# Editing a minibinder against a helix-turn-helix protein

The target is a helix-turn-helix protein from Betaproteobacteria, or possibly one domain of it. The binding site centers on a helical stretch, with loops at either end and strands nearby.

Target sequence: METEVNQPFTPLALETRSAIPTDAAAHHLNRKPQTLRAWACLENGAIRPIRINGRLAWPVAAIRALLNGDAQ

Starting design, a 94-residue minibinder: SAILKRTLRMYLKKMRNASSSKKLKAFYQKQIQKVENIGDDERAWKQALREIFEFFERNDSEVSKREVELLNEFLDVFDSLLEELKERRRRLSQ

Backbone model:
């Protein structure tokens, strides 16, 4: 049952992965997913994603830094 | 690249068909007609994408949910294709 949870995303404070998918990153940043995907394509965003097996992943440390103001 | 042009044209047609707005349909049709003239370098493709994305941002209130879904699919597929082409070019230049 818990493996089929409809919950959208692990709370950032509890996140143990080094990088997370676009929808989760967008949720934490209070942005639309297409905004992050555009950042990836255009390389003009606040956070640069990495690519793992061809899929975008967003570094959690960078997300935390941005949200805490440390990336300034 | 032929695959990038085919992919962009396909998504623009789907977005046009999903829109009920004359302004949005006209924009998608104009972009479809421009696809063949997009240059084969990364800068030209980024510029084409920027124009489309900025149009969505300016017209957010008229864009349907289906068009947003198509935009997300397009950007994800396009990023993967562009990254594959960058990697292929890198290998050939070694």
């Amino acid at each position: 049952m818990e493996t089929e949870v409809n919950q959208p995303f692990t709370p950032l404070a509890l996140e143990t992965r080094s990088a997370i998918p676009t929808d989760a990153a967008a949720h934490h940043l209070n942005r639309k997913p297409q905004t992050l995907r555009a950042w990836a394509c255009l390389e003009n965003g606040a956070i640069r994603p990495i690519r793992i097996n061809g899929r975008l992943a967003w570094p959690v440390a960078a997300i935390r830094a941005l949200l805490n103001g440390d990336a300034q | 690249s032929a695959i990038l042009k085919r992919t962009l044209r396909m998504y623009l047609k789907k977005m046009r068909n999903a829109s009920s707005s004359k302004k949005l349909k006209a924009f998608y049709q104009k972009q479809i007609q421009k696809v063949e003239n997009i240059g084969d370098d990364e800068r030209a493709w980024k510029q084409a994408l920027r124009e489309i994305f900025e149009f969505f941002e300016r017209n957010d209130s008229e864009v349907s949910k289906r068009e947003v879904e198509l935009l997300n699919e397009f950007l994800d597929v396009f990023d993967s294709l562009l990254e594959e082409l960058k990697e292929r070019r890198r290998r050939l230049s070694q």

The target's helix presents Gln34, Thr35, Arg37, Ala38, Cys41 and Leu42. Lys32, Glu43 and Asn44 lie in the loops, and Arg51 on a strand. The binder faces this surface with its third and fourth helices. All structures and outcomes here are computed, and none has been confirmed by experiment. At each step, a script edits the working design, the best so far, and the variant is compared with it.

Step 1. The edit is Leu75 to Ile, in the binder's fourth helix, where the leucine rests against the target's Gln34, Arg37 and Cys41. Predicted binding is sharply reduced, and the variant cannot be placed reliably on the target. Isoleucine is just as large and greasy, but it branches next to the backbone, so shape probably matters here. Leu75 stays.

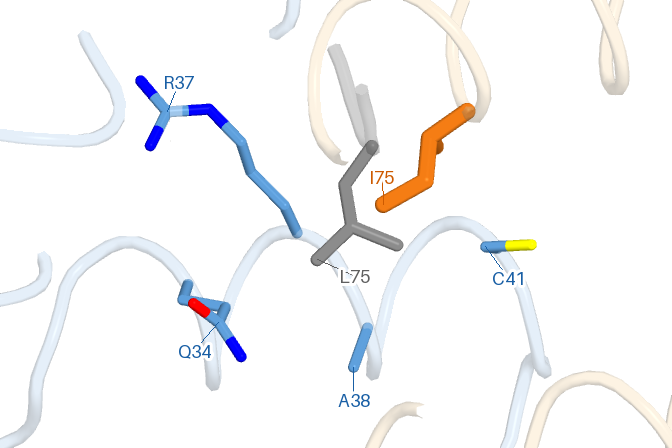
Binder Leu75 to Ile beside target Gln34, Arg37, Ala38 and Cys41, with the old side chain gray, the new one orange and target residues blue. Each close-up shows one of several predicted models, with close polar atoms joined by dashes; the description keeps to bonds found in a majority of the models.

Step 2. Next door, binder Asp76, which lies against the target's Arg37, changes to Ser. Predicted binding is essentially unchanged. The serine only grazes Arg37, which suggests that the short aspartate contributes little despite its complementary charge. The working design remains as it is.

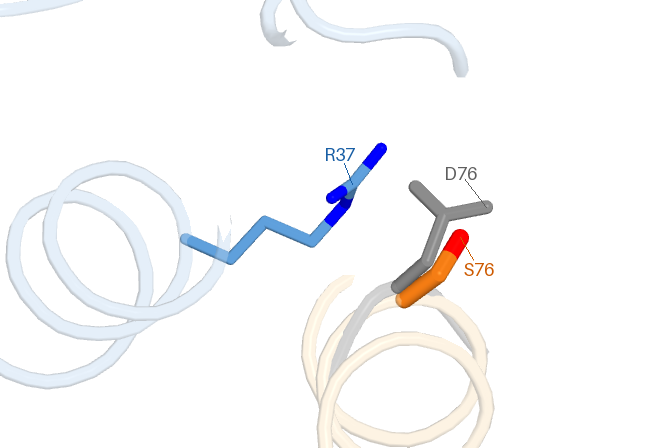
Binder Asp76 to Ser, with target Arg37.

Step 3. The binder takes Glu57 to Gln in its third helix and Ser80 to Asp in its fourth. The old residues just brush the target's Thr35 and Gly54, respectively. The result is a poorer predicted binder, and neither edit is kept. Gln57 has no lasting contact, while Asp80 skims the target's Arg51 and Gly54. Such faint contacts do not explain the loss or show which edit causes it.

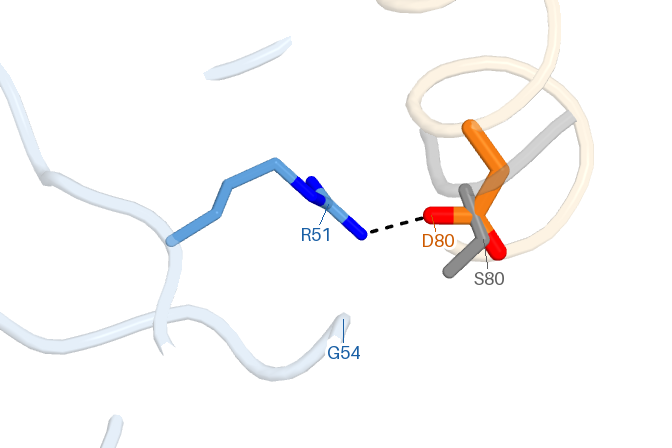
Binder Ser80 to Asp, near target Arg51 and Gly54.

Step 4. Binder Trp45 to Tyr is paired with Asp76 to Glu. The tryptophan, in the third helix, has no consistent contact with the target, and the aspartate leans on the target's Arg37. Predicted affinity increases, and both edits enter the working design. Tyr45 also stays clear of the target, but Glu76 lies against Arg37 and forms a salt bridge with it. Glutamate's extra carbon plausibly brings the charges within reach, although the tyrosine could be helping indirectly.

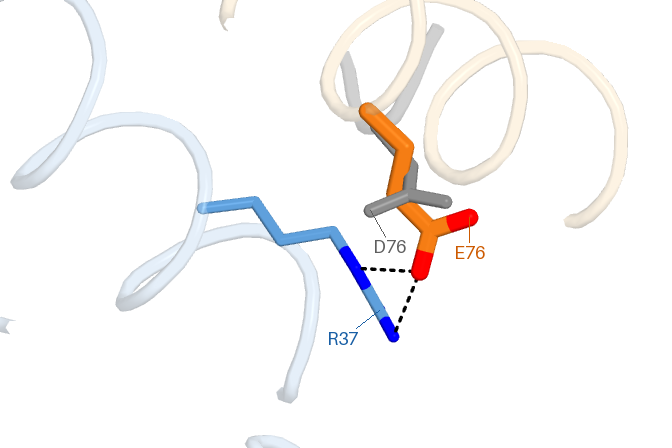
Binder Asp76 to Glu, with target Arg37.

Step 5. Leu75 to Ile returns, this time with Glu83 to Arg, further along the binder's fourth helix. Leu75 now touches the target's Gln34 and Arg37, while Glu83 forms a salt bridge with target Arg51 and sits near the like charge of target Glu43. The pair is predicted to weaken binding greatly, with no dependable binding arrangement, and is discarded. Arg83 might repel Arg51, but the isoleucine alone did similar damage in step 1, so this says little about the arginine.

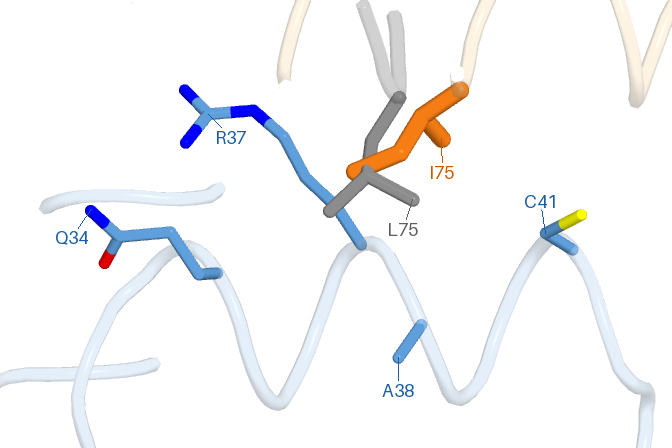
Binder Leu75 to Ile, among target Gln34, Arg37, Ala38 and Cys41.

Step 6. Here the edits are Arg50 to Gln and Glu83 to Gln. Binder Arg50, in the third helix, lies on the target's Leu42, and Glu83 still pairs with target Arg51 close to target Glu43. Predicted binding is improved, so both are carried forward. Gln50 keeps the contact with Leu42, and Gln83 stays against Arg51 without the salt bridge. Removing the repulsion from Glu43 may be worth more than that bridge, though the two edits cannot be judged separately.

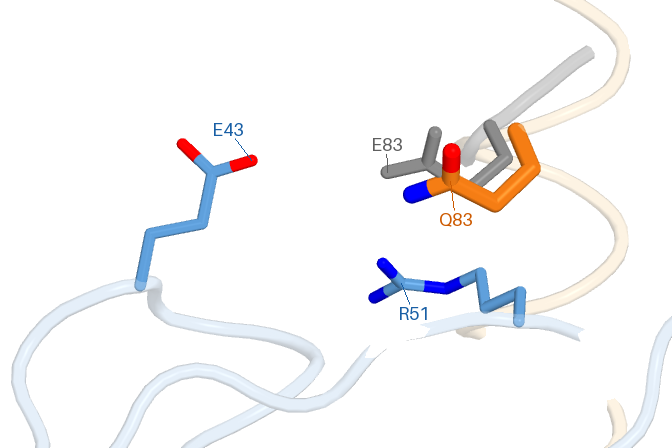
Binder Glu83 to Gln, with target Glu43 and Arg51.

Step 7. In the binder's third helix, Leu49 changes to Lys. The leucine nestles against the target's Cys41 and Leu42. Predicted affinity decreases steeply, and the complex becomes too uncertain for its contacts to be read. This patch is nonpolar, and a lysine would likely have to give up water around its charge without finding a partner. The edit is dropped.

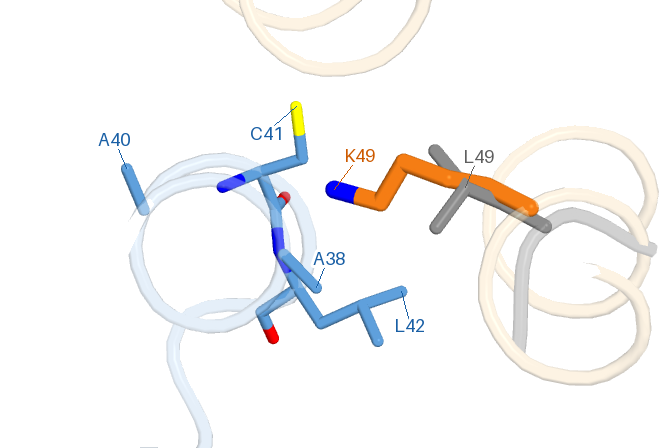
Binder Leu49 to Lys, overlaid on the working design's pose, with target Ala38, Ala40, Cys41 and Leu42.

Step 8. Binder Glu57 to Pro comes with Asp79 to Asn. Glu57 only skims the target's Thr35, whereas Asp79, in the fourth helix, touches target Cys41 and makes a salt bridge with target Arg51. This is a much poorer predicted binder, with no trustworthy placement, and it is set aside. Proline can disrupt a helix, and asparagine lacks the charge for the salt bridge. Either could account for the result.

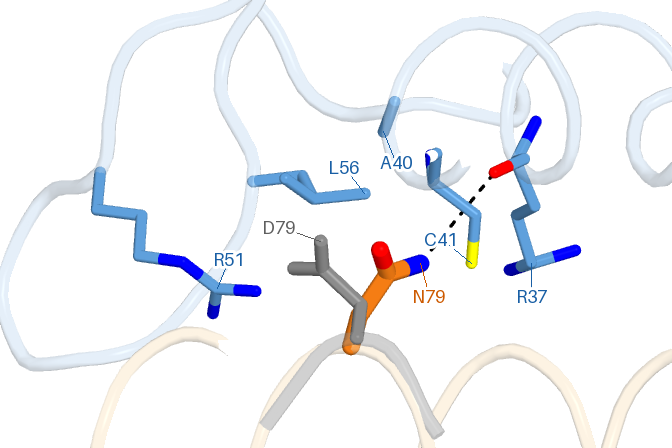
Binder Asp79 to Asn, with target Arg37, Ala40, Cys41, Arg51 and Leu56.

Step 9. Glu57 to Gly is combined with Asn72 to Arg. While binder Glu57 is marginal to the interface, Asn72 in the fourth helix sits against the target's Gln34 and hydrogen-bonds to its backbone, its side chain and target Arg37. Predicted binding is heavily reduced, and the working design stands. Arg72 lies against Arg37 with none of those hydrogen bonds, binder Glu76 loses its packing on Arg37, and Gly57 makes no stable contact. Trading a compact hydrogen-bonding group for a long positive one beside another arginine is a likely cause, but glycine may also loosen the third helix.

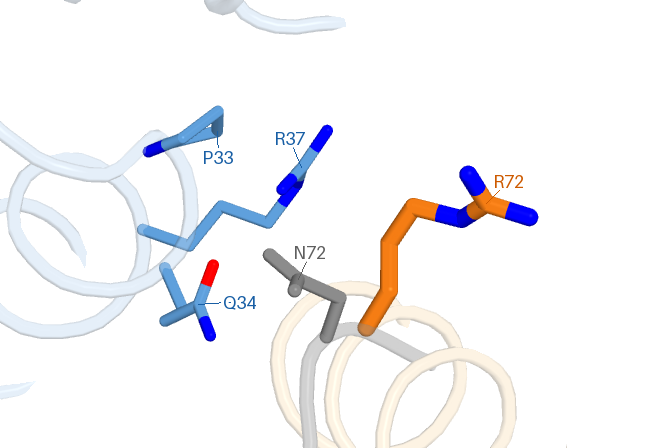
Binder Asn72 to Arg, beside target Pro33, Gln34 and Arg37.

Step 10. The edit is Leu49 to Val, at the binder position that touches the target's Cys41 and Leu42. It is predicted to strengthen binding, and the valine joins the working design. Val49 itself touches only Leu42, but other binder residues gain contacts: Phe78 and Leu82 settle onto target Cys41, and Gln50 hydrogen-bonds to target Asn44. A smaller side chain that is still nonpolar seems to let the neighbors close in on the target.

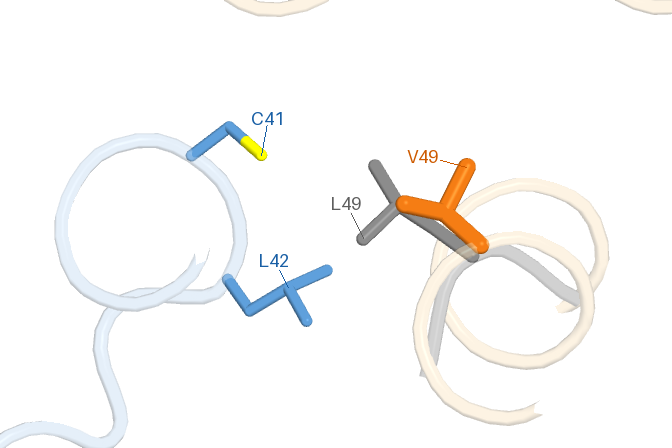
Binder Leu49 to Val, with target Cys41 and Leu42.

Step 11. Binder Gln83, which rests on the target's Arg51, changes to Ser. Predicted affinity decreases, so the glutamine is retained. Ser83 still touches Arg51, and binder Asp79 even gains a contact with target Ala40, so the contacts offer no clear explanation. The longer glutamine may cover more of the arginine or suit the helix better.

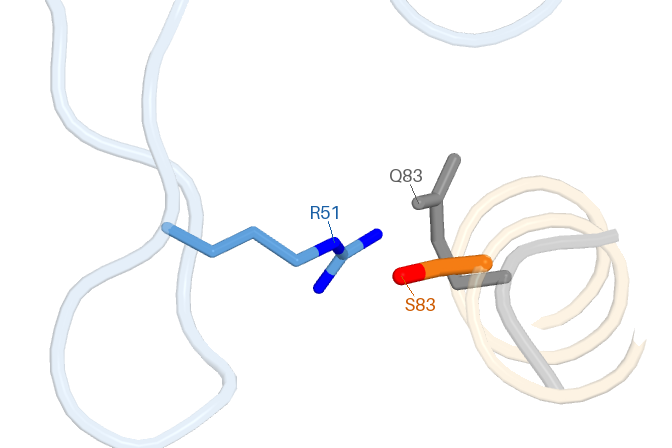
Binder Gln83 to Ser, with target Arg51.

Step 12. The binder takes Glu54 to Asn and Lys86 to Arg. Glu54, in the third helix, has no regular contact with the target, and Lys86, in the fourth, now only brushes target Glu43. Predicted binding stays about level, and neither edit is adopted. Asn54 remains out of contact, while Arg86 forms a salt bridge with Glu43. A charge pair at the rim, where water competes for both partners, may add little.

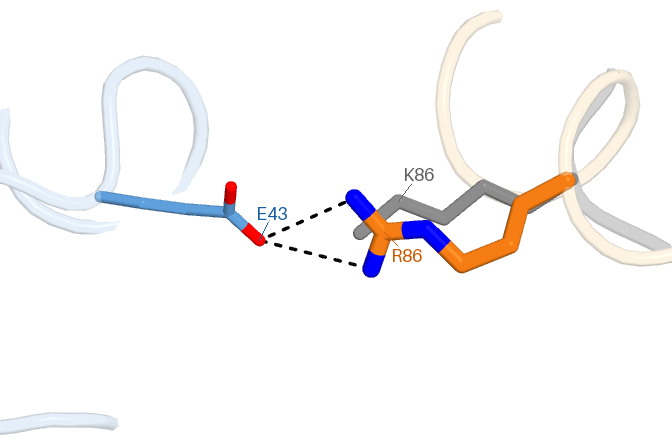
Binder Lys86 to Arg, with target Glu43.

Step 13. Val49 to Ile is tried with Asp60 to Gln, both in the binder's third helix. The valine touches the target's Leu42, and the aspartate forms a salt bridge with target Lys32. Together they are predicted to weaken binding, and both are left behind. Ile49 still meets Leu42, and Gln60 keeps a hydrogen bond to Lys32 in place of the salt bridge. The contacts that binder Gln50, Phe78 and Leu82 gained in step 10 disappear. That fits the idea that extra bulk at position 49 holds the neighbors off, although the lost charge pair may also count.

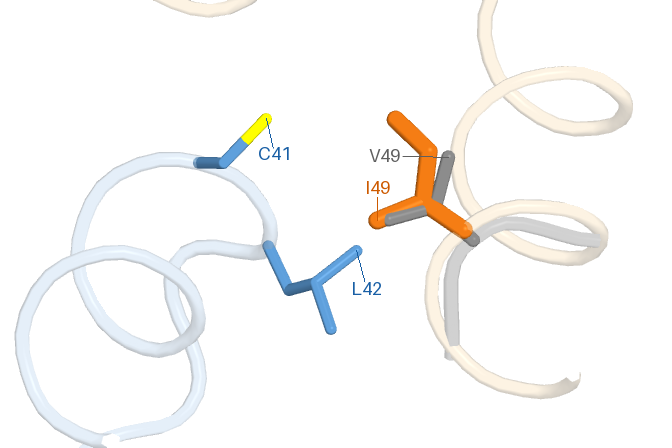
Binder Val49 to Ile, with target Cys41 and Leu42.

Step 14. The edits are Lys46 to Ile in the binder's third helix and Leu71 to Lys in its fourth. Lys46 lies along the target's Leu42, and Leu71 against target Gln34. The variant is a far poorer predicted binder, its position on the target is unresolved, and it goes no further. Isoleucine may fit less well than lysine's flexible stem, or a charge at position 71 may disturb the packing around Gln34. This step cannot tell the two apart.

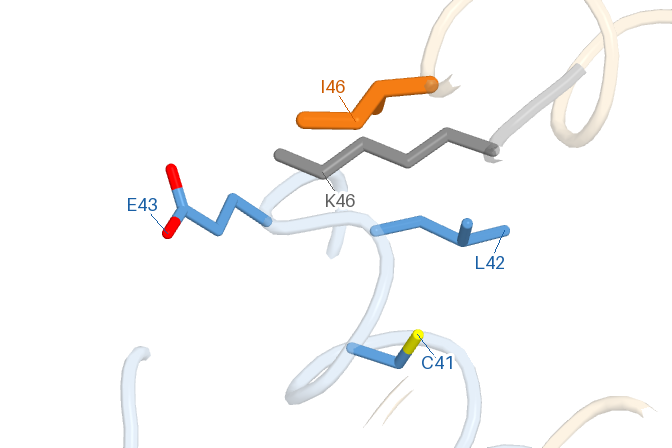
Binder Lys46 to Ile, near target Cys41, Leu42 and Glu43.

Step 15. Binder Phe53, whose ring extends from the third helix over the target's Gln34, Thr35 and Ala38, changes to Tyr. Predicted affinity is about the same, and the phenylalanine stays. Tyr53 preserves those contacts and adds a hydrogen bond to Thr35. The ring probably does the useful work, with the new bond only repaying the hydroxyl's lost contact with water.

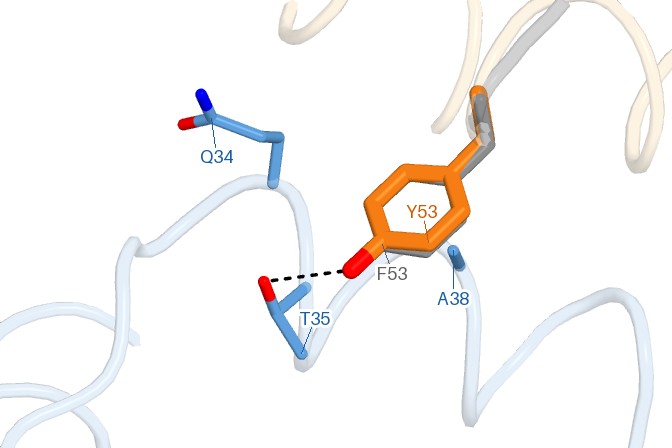
Binder Phe53 to Tyr, with target Gln34, Thr35 and Ala38.

Step 16. Binder Leu75 to Lys is paired with Glu76 to Arg. The leucine now fits against the target's Gln34, Arg37 and Ala38, and the glutamate forms a salt bridge with Arg37. Predicted binding is greatly reduced, no credible complex emerges, and the edits are rejected. Both put positive charge beside Arg37, one replacing a nonpolar contact and the other a charge partner, so either or both could be responsible.

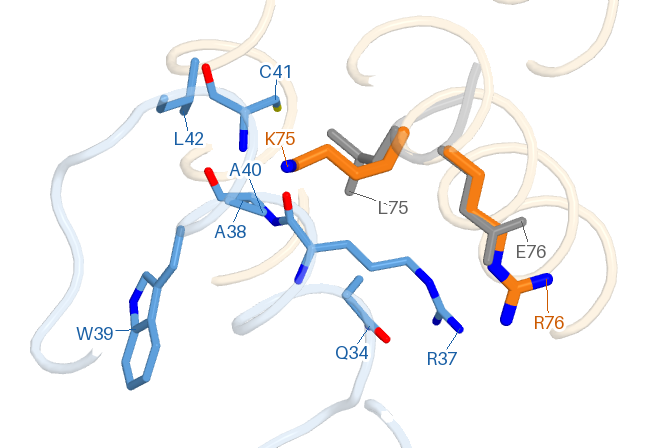
Binder Leu75 to Lys and Glu76 to Arg, overlaid on the working design's pose, with target Gln34, Arg37, Ala38, Cys41 and Leu42 among the residues shown.

The best design overall is the one reached in step 10, carrying Trp45 to Tyr, Leu49 to Val, Arg50 to Gln, Asp76 to Glu and Glu83 to Gln. It is a far better predicted binder than the starting design, and its interface is modelled with confidence.

Final design: SAILKRTLRMYLKKMRNASSSKKLKAFYQKQIQKVENIGDDERAYKQAVQEIFEFFERNDSEVSKREVELLNEFLEVFDSLLQELKERRRRLSQ

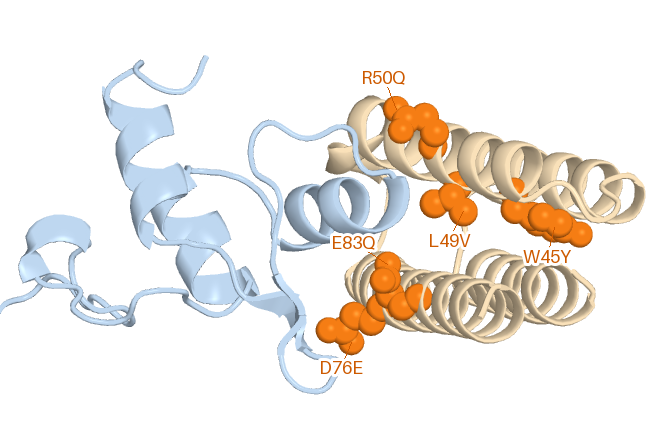
The whole final complex, with the target pale blue, the binder pale orange and the side chains that differ from the start as orange spheres.

For this target, the predictions favor a close nonpolar fit along the helix from Gln34 to Leu42. On the binder, that means leucine at 75, an aromatic ring at 53 and a small valine at 49, which appears to let Phe78 and Leu82 reach the target's Cys41. The clearest things to avoid, each tested alone, are isoleucine at 75 and lysine at 49. Binder Lys46 and Leu71 also line this surface, and are best kept, since changing them together fares badly.

Around that core, the predictions favor matched polar partners, though the evidence comes mostly from paired edits. Binder Asn72 hydrogen-bonds to the target's Gln34 and Arg37, while binder Asp60, Glu76 and Asp79 meet the target's Lys32, Arg37 and Arg51. Neutral glutamine suits binder positions 50 and 83, and serine is a poorer choice at 83. Variants that put positive charge near the target's Arg37, or proline or glycine at binder position 57, all fare poorly. An added hydrogen bond to target Thr35 or salt bridge to target Glu43 brings no clear predicted gain.